Biochemist: The target is the ascorbate-specific PTS system EIIA component from Bacillota.

Its sequence is: MIEYKYIQVKDAIKDWKEAIRIGAKPLLEDNIISDNYIEQMINNVIKMGPYIVIAENIAIPHARPEDGAYKSAISILKLRDKVKFGEERQVNTIIVLASANDEKHIETLKKISNVLSDKTNYNKLINTESVAEIYNIWNHKD

The starting nanobody, numbered sequentially, is: EVQLVESGGGVVQPGGSLRLSCVASRISLEGYFLAWYRQTPGNQRDWLATISLLGYADYADSVKGRFTVSRDNAKNTVYLQMNSLRPEDTALYYCRDPDFDYWGQGTLVTVSS

The two are predicted to dock like this:
């Protein structure tokens, strides 16, 4: 589901728009997504609020496959200093989701939900700065 | 094939409460975002609240503190608890899946003395 090159650890990011852009960059560089896909992820947050904040510290920016996702993958941007999404939400983990079609989109969201519903996985993800530990959460769990 | 069905609308006095339900069929709500919107005649649908796949919720300023969204995946249902209702809350209320743009048919809420 995720490759090592899609995992980034950084100190801080200016704002939530930049967090989405930086988080998406490895997927853009590998032609998984288009520039329009990034713009649509940002527009979704502007239009519908920070609904992509799915738990404390975790956001999952995404758009629809038609917006410019050519393959299915996720990227993870881990921040040592939290970034604000809206007035009251802060995250240190940005999981950018790209899905090639509607079926894969649902499958990936279900997997994210299953992985993060485990409190051990959730706590490890939000507290670790290790690329290897992040990789193992997604590839070690069923 | 996905269907969202709203219910629980009705007539209520100002200051009253109602609880709306959005029941999904043909899909499990696990892994889905759901949102509530409302519409008055001649106007666009206004976003009210969204609940994430893990139960994290956001609200429009106009309803914050008065409305609460929740989900019960075992019943395949999302709820909108509406308290301290005002005449301005009179509208047709919709639930929506923003990821796939599925809409329910709506349930009417009328707040009048």
């Amino acid at each position: 589901m995720i490759e090592y090159k899609y995992i980034q650890v950084k100190d801080a990011i200016k704002d939530w728009k930049e967090a989405i852009r930086i988080g998406a960059k490895p997927l853009l560089e590998d032609n998984i997504i288009s520039d329009n896909y990034i713009e649509q992820m940002i527009n979704n947050v502007i239009k519908m609020g920070p609904y992509i904040v799915i738990a404390e510290n975790i956001a999952i920016p995404h758009a629809r496959p038609e917006d410019g996702a050519y393959k299915s993958a996720i990227s993870i941007l881990k921040l040592r200093d939290k970034v604000k999404f809206g007035e009251e939400r802060q995250v240190n983990t940005i999981i950018v989701l790209a899905s090639a079609n509607d079926e894969k989109h649902i499958e990936t969201l279900k997997k994210i939900s299953n992985v993060l519903s485990d409190k051990t996985n959730y706590n490890k993800l939000i507290n670790t700065e290790s690329v290897a530990e992040i990789y193992n959460i997604w590839n070690h769990k069923d | 094939e996905v269907q969202l069905v709203e219910s629980g609308g009705g007539v209520v006095q100002p200051g009253g409460s109602l609880r709306l339900s959005c029941v999904a069929s043909r899909i499990s709500l696990e892994g889905y975002f759901l949102a509530w919107y409302r519409q008055t005649p001649g106007n666009q649908r206004d976003w009210l609240a969204t609940i994430s796949l893990l139960g994290y919720a956001d609200y429009a300023d106009s309803v914050k503190g008065r409305f609460t969204v929740s989900r019960d995946n075992a019943k395949n249902t999302v709820y909108l608890q509406m308290n301290s209702l005002r005449p301005e809350d009179t509208a047709l209320y919709y639930c929506r899946d923003p990821d796939f743009d599925y809409w329910g048919q709506g349930t009417l809420v009328t707040v009048s003395s």

Structural biologist: All structures and binding outcomes here are predicted rather than measured.

Biochemist: Is S52→G + Y56→F a gain-of-affinity change for the binder?

Structural biologist: No, it reduces predicted affinity. In CDR2, glycine loses serine's hydrogen bond to the backbone of target I54, and phenylalanine loses tyrosine's bond to target R89. Either missing hydroxyl could be responsible.

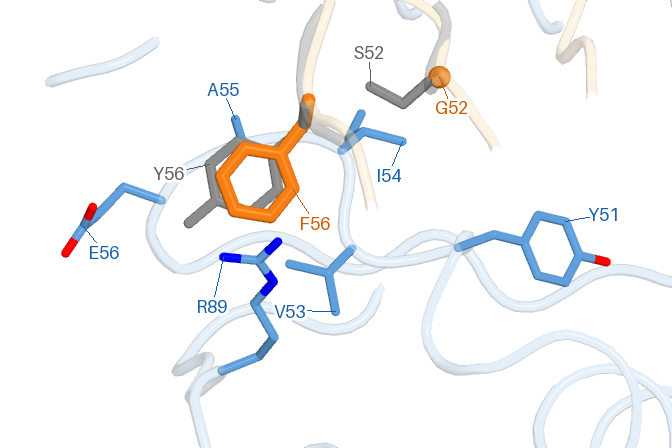
Binder changes Y56→F and S52→G near target I54 and R89, with old side chains gray, new ones orange and target residues blue. The close-ups each come from a single predicted structure, whose polar contacts are dashed; the description keeps to bonds found in a majority of the models.

Biochemist: Does T50→V + L53→H + F100→I bind more tightly than the parent?

Structural biologist: No; predicted binding is far weaker. The parent's T50 rests on target Y51, its L53 on target I54 and S113, and its F100 on target D102, H105 and I106. The candidate cannot be placed reliably, so the cause is unclear.

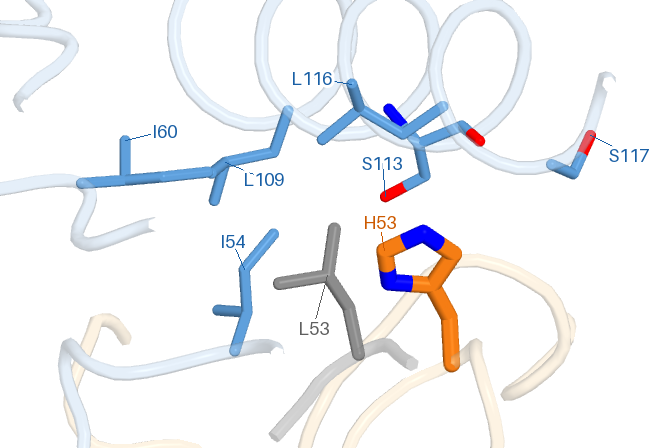
Binder change L53→H near target I54, L109 and S113.

Biochemist: Would one anticipate P98→L binding less well than the parent?

Structural biologist: No; much better binding is expected, and this becomes the parent. In CDR3, proline touches target M48, whereas leucine reaches Y51 too. The longer hydrophobic side chain probably covers this patch better, outweighing a few contacts lost elsewhere.

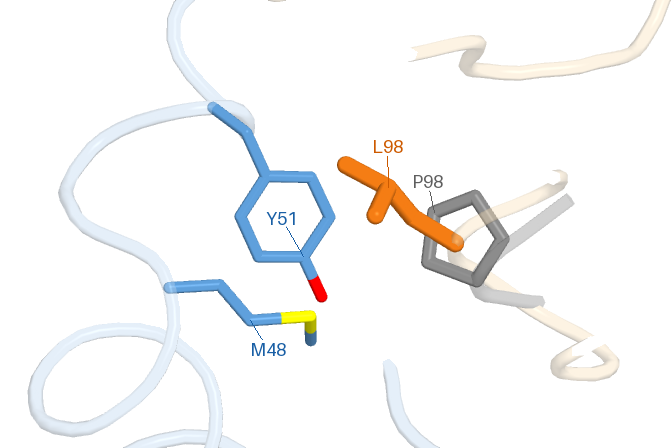
Binder change P98→L beside target M48 and Y51.

Biochemist: Does F33→L + L53→R + D58→N strengthen binding?

Structural biologist: No, modelled binding gets far weaker. The parent's F33 nestles among target Y51, I54, H62 and L109, its L53 also meets L109, and its D58 pairs with target R89. Removing a ring and adding charge may disrupt that largely hydrophobic patch, but no dependable arrangement emerges to confirm it.

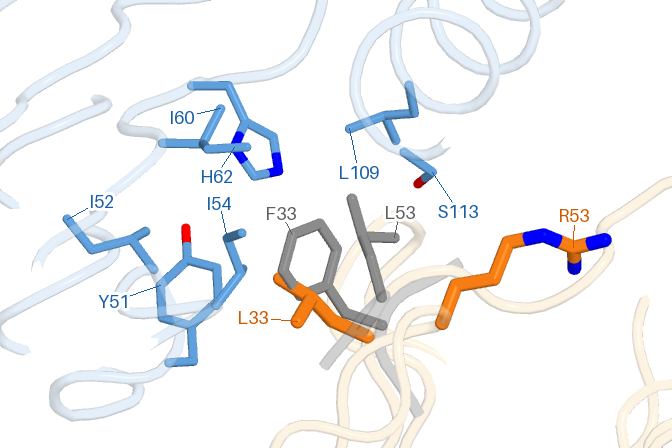
Binder changes F33→L and L53→R near target Y51, I54, H62 and L109.

Biochemist: What's the binding outcome of S28→T?

Structural biologist: No meaningful shift is predicted, so the parent stays. This CDR1 serine only grazes target K110. Threonine forms a hydrogen bond there, perhaps worth little because water competes for it.

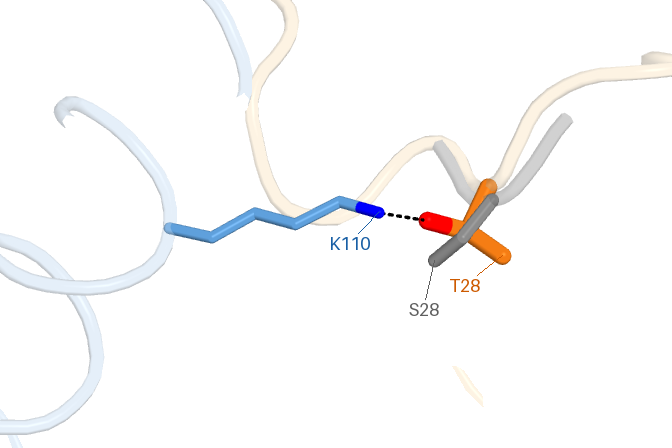
Binder change S28→T beside target K110.

Biochemist: Is it true that Y56→G + D101→W would leave binding unaffected?

Structural biologist: No, predicted binding drops sharply. Glycine gives up tyrosine's contacts with target V53, I54, A55 and R89, while tryptophan loses only aspartate's faint touch on target R64. The missing tyrosine is the likelier cause, though it is not isolated.

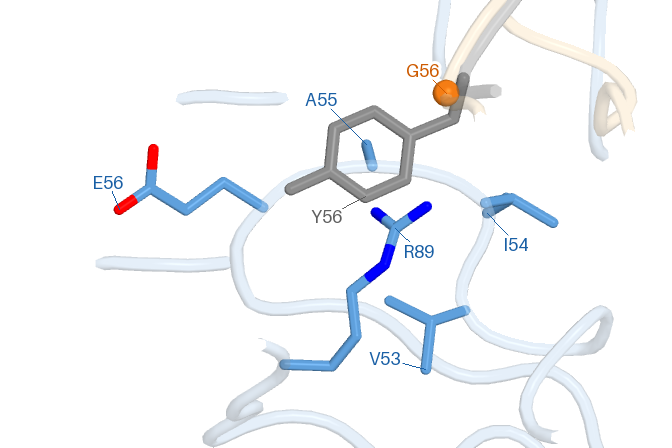
Binder change Y56→G near target V53, I54, A55 and R89.

Biochemist: Is D58→E a gain-of-affinity substitution?

Structural biologist: No, computed affinity is about the same, and the parent stays. Both acids form a salt bridge with target R89, which apparently accommodates the extra length.

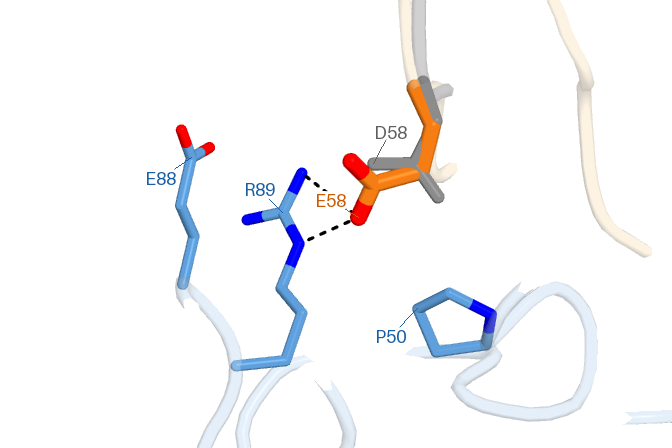
Binder change D58→E near target P50, E88 and R89.

Biochemist: Does E30→D + Y32→R + L53→I bind more tightly than the parent?

Structural biologist: Yes, tighter binding is predicted, and all three carry forward. The CDR1 replacements preserve their respective contacts with target K110 and I106. Binder position 53 trades target L109 for I54 and S113, binder L54 gains target L116, and binder Y56 adds a hydrogen bond to target E56. Isoleucine's branching may seat CDR2 better, but no single change can take the credit.

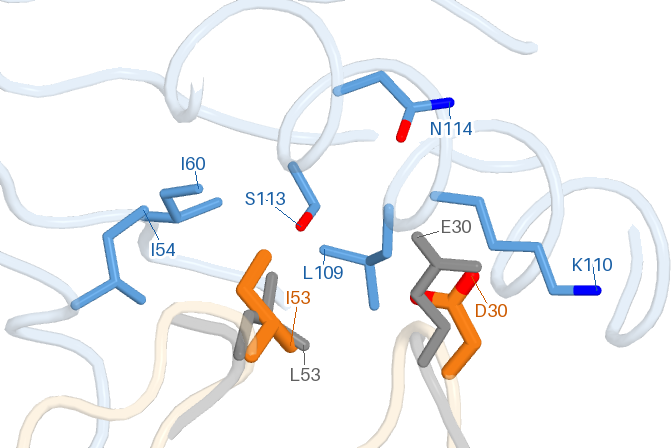
Binder changes L53→I and E30→D near target I54, K110 and S113.

Biochemist: Would one anticipate S52→R binding less well than the parent?

Structural biologist: Yes, weaker binding is expected. Arginine replaces serine's bond to the target I54 backbone with bonds to the backbones of P50, Y51 and V53. It also brings positive charge near target R89, and neighbouring binder residues lose contacts with target S113, L116 and E56. Repulsion and bulk plausibly outweigh the new bonds.

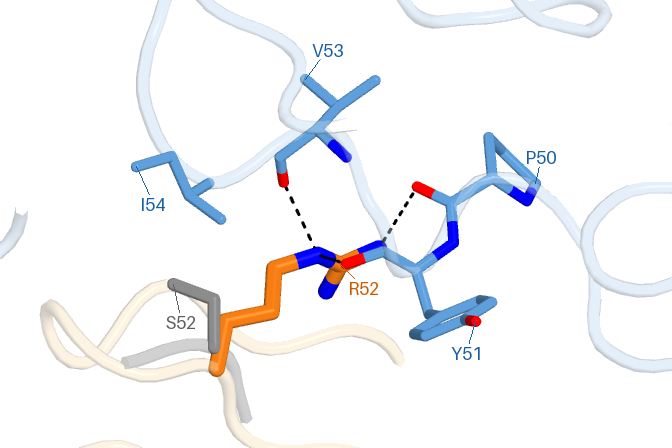
Binder change S52→R near target P50, Y51, V53 and I54.

Biochemist: Does L34→M + A57→G strengthen binding?

Structural biologist: No, modelled binding stays about the same, and neither is kept. Binder position 34 has no persistent target contact either way. Position 57 bonds to target R89 through its backbone, which glycine can do too.

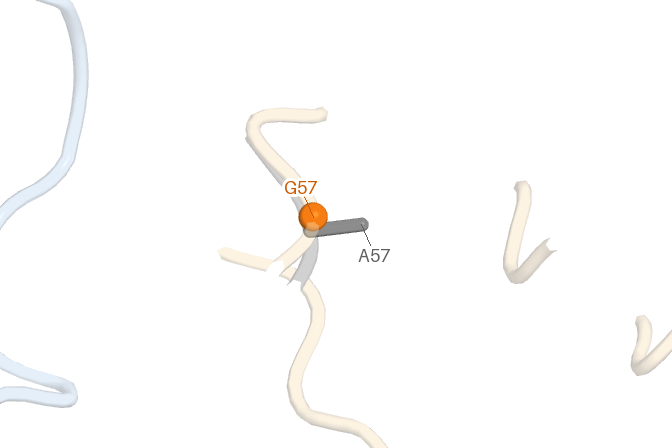
Binder change A57→G, with no target residue near enough to draw.

Biochemist: What's the binding outcome of S28→L + Y56→W + D99→S?

Structural biologist: A large predicted reduction. Leucine still just brushes target K110. Tryptophan keeps tyrosine's packing but loses its hydrogen bonds to target E56 and R89. Binder D99 bonds to target H62, H105 and, through its backbone, R64; serine retains only H62. Either set of lost bonds could matter.

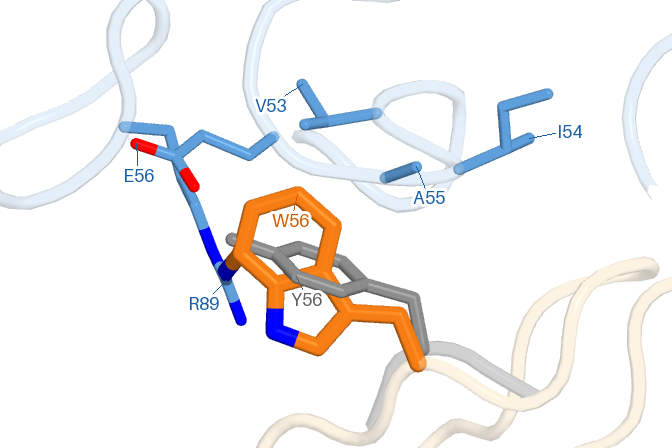
Binder change Y56→W near target I54, E56 and R89.

Biochemist: Is it true that S52→I + Y56→F would leave binding unaffected?

Structural biologist: No, computed binding falls steeply, and the binder shifts position. Isoleucine touches target I54 but cannot make serine's hydrogen bond, while phenylalanine retains only target A55. As in the earlier glycine and phenylalanine pairing, both hydroxyls are gone, suggesting they help position CDR2.

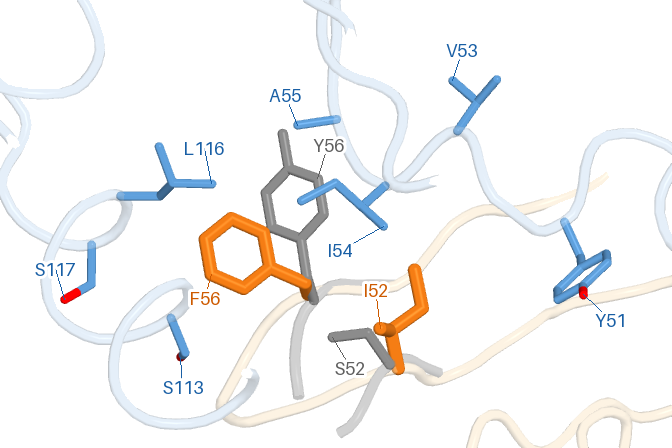
Binder changes Y56→F and S52→I near target I54 and A55, with the old binder overlaid on the new pose.

Biochemist: Is S52→G + I53→V + Y56→H a gain-of-affinity combination?

Structural biologist: No, it lowers predicted affinity. Glycine again lets go of target I54, and valine loses target S113. Histidine still bonds to target R89 but loses V53, A55 and E56. The smaller side chains seem to fill this surface less well.

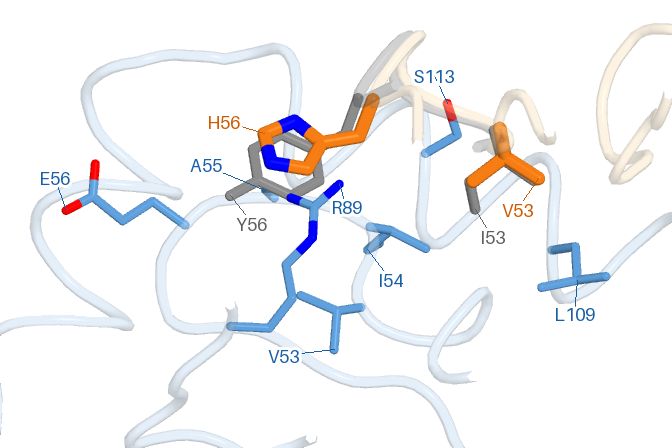
Binder changes Y56→H and I53→V near target I54, R89 and S113.

Biochemist: Does S28→F + D99→E bind more tightly than the parent?

Structural biologist: No; modelled binding is much weaker. Phenylalanine loses a glancing contact with target K110, and binder Y56 loses its bond to target E56. Yet glutamate preserves aspartate's bonds to target H62, H105 and R64. The contacts don't explain so large a drop.

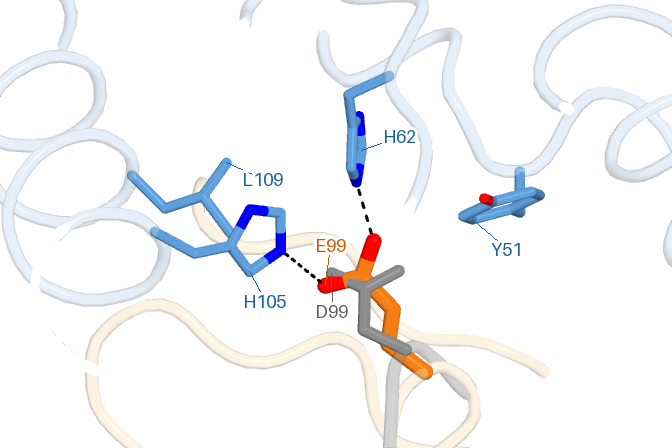
Binder change D99→E near target H62 and H105.

Biochemist: Would one anticipate S28→T + D58→R binding less well than the parent?

Structural biologist: No; better binding is expected, and both carry forward. Threonine, like serine, only skims target K110. Arginine gives up the salt bridge and lies against target P50 and R89, while binder Y56 loses its bond to R89. Since S28→T alone is about neutral in an earlier parent, arginine's packing may be the benefit, despite the like charges.

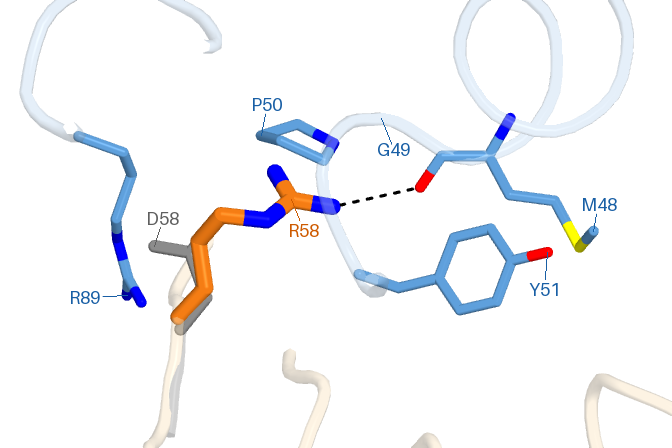
Binder change D58→R near target P50 and R89.

Biochemist: Does I53→V + L54→F + L98→P strengthen binding?

Structural biologist: No, predicted binding gets far weaker. Valine loses target I54 and hardly reaches S113, phenylalanine trades target S117 for A55 and I112, and binder A57 loses its bond to target R89. Proline still touches target M48 and Y51, but it reverses an earlier large gain and may share the blame.

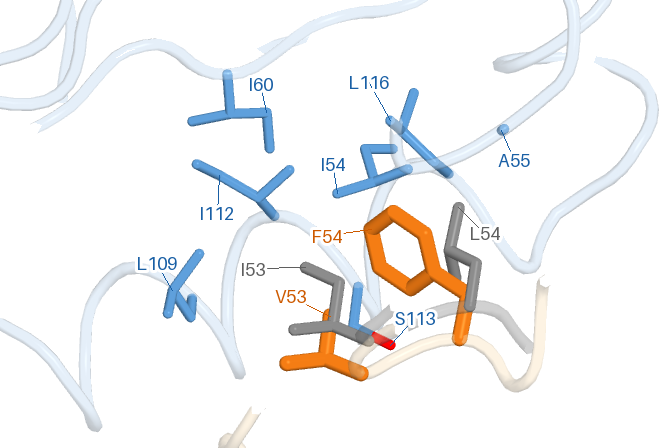
Binder changes L54→F and I53→V near target I54, I112, S113 and L116.

Biochemist: Which design comes out best overall?

Structural biologist: The one carrying S28→T + E30→D + Y32→R + L53→I + D58→R + P98→L, which is predicted to bind far better than the start, with a confidently modelled interface.

Its sequence is: EVQLVESGGGVVQPGGSLRLSCVASRITLDGRFLAWYRQTPGNQRDWLATISILGYARYADSVKGRFTVSRDNAKNTVYLQMNSLRPEDTALYYCRDLDFDYWGQGTLVTVSS

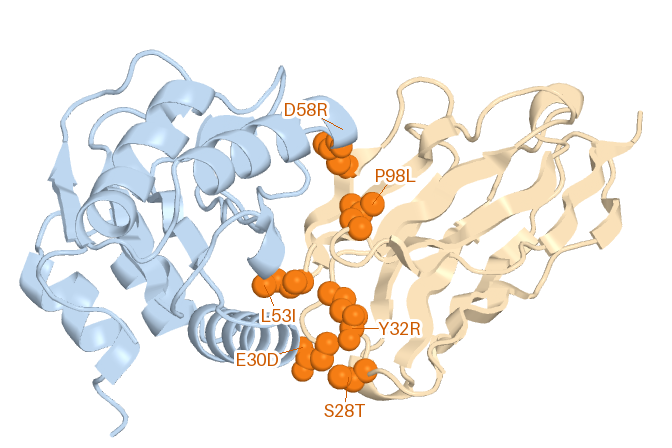
The whole final complex, with the target pale blue, the binder pale orange and side chains differing from the start as orange spheres.

Biochemist: What does this target want from a binder?

Structural biologist: The predictions favor hydrophobic coverage with well-placed polar anchors. The clearest preference is binder L98 against target M48 and Y51. The best design also sets aromatic F33 against target Y51, I54, H62 and L109, aromatic F100 against target H105 and I106, and aliphatic I53 and L54 against target I54 and S113.

For anchors, they favor a small serine at binder position 52 bonding to the target I54 backbone, tyrosine at 56 lying across target V53 to A55 and R89, and aspartate at 99 engaging target H62 and H105. Binder position 58 need not be acidic.

They disfavor arginine at 52, proline at 98, and combinations that replace the binder's F33, S52, Y56, D99 or F100, although grouped changes leave those individual contributions uncertain.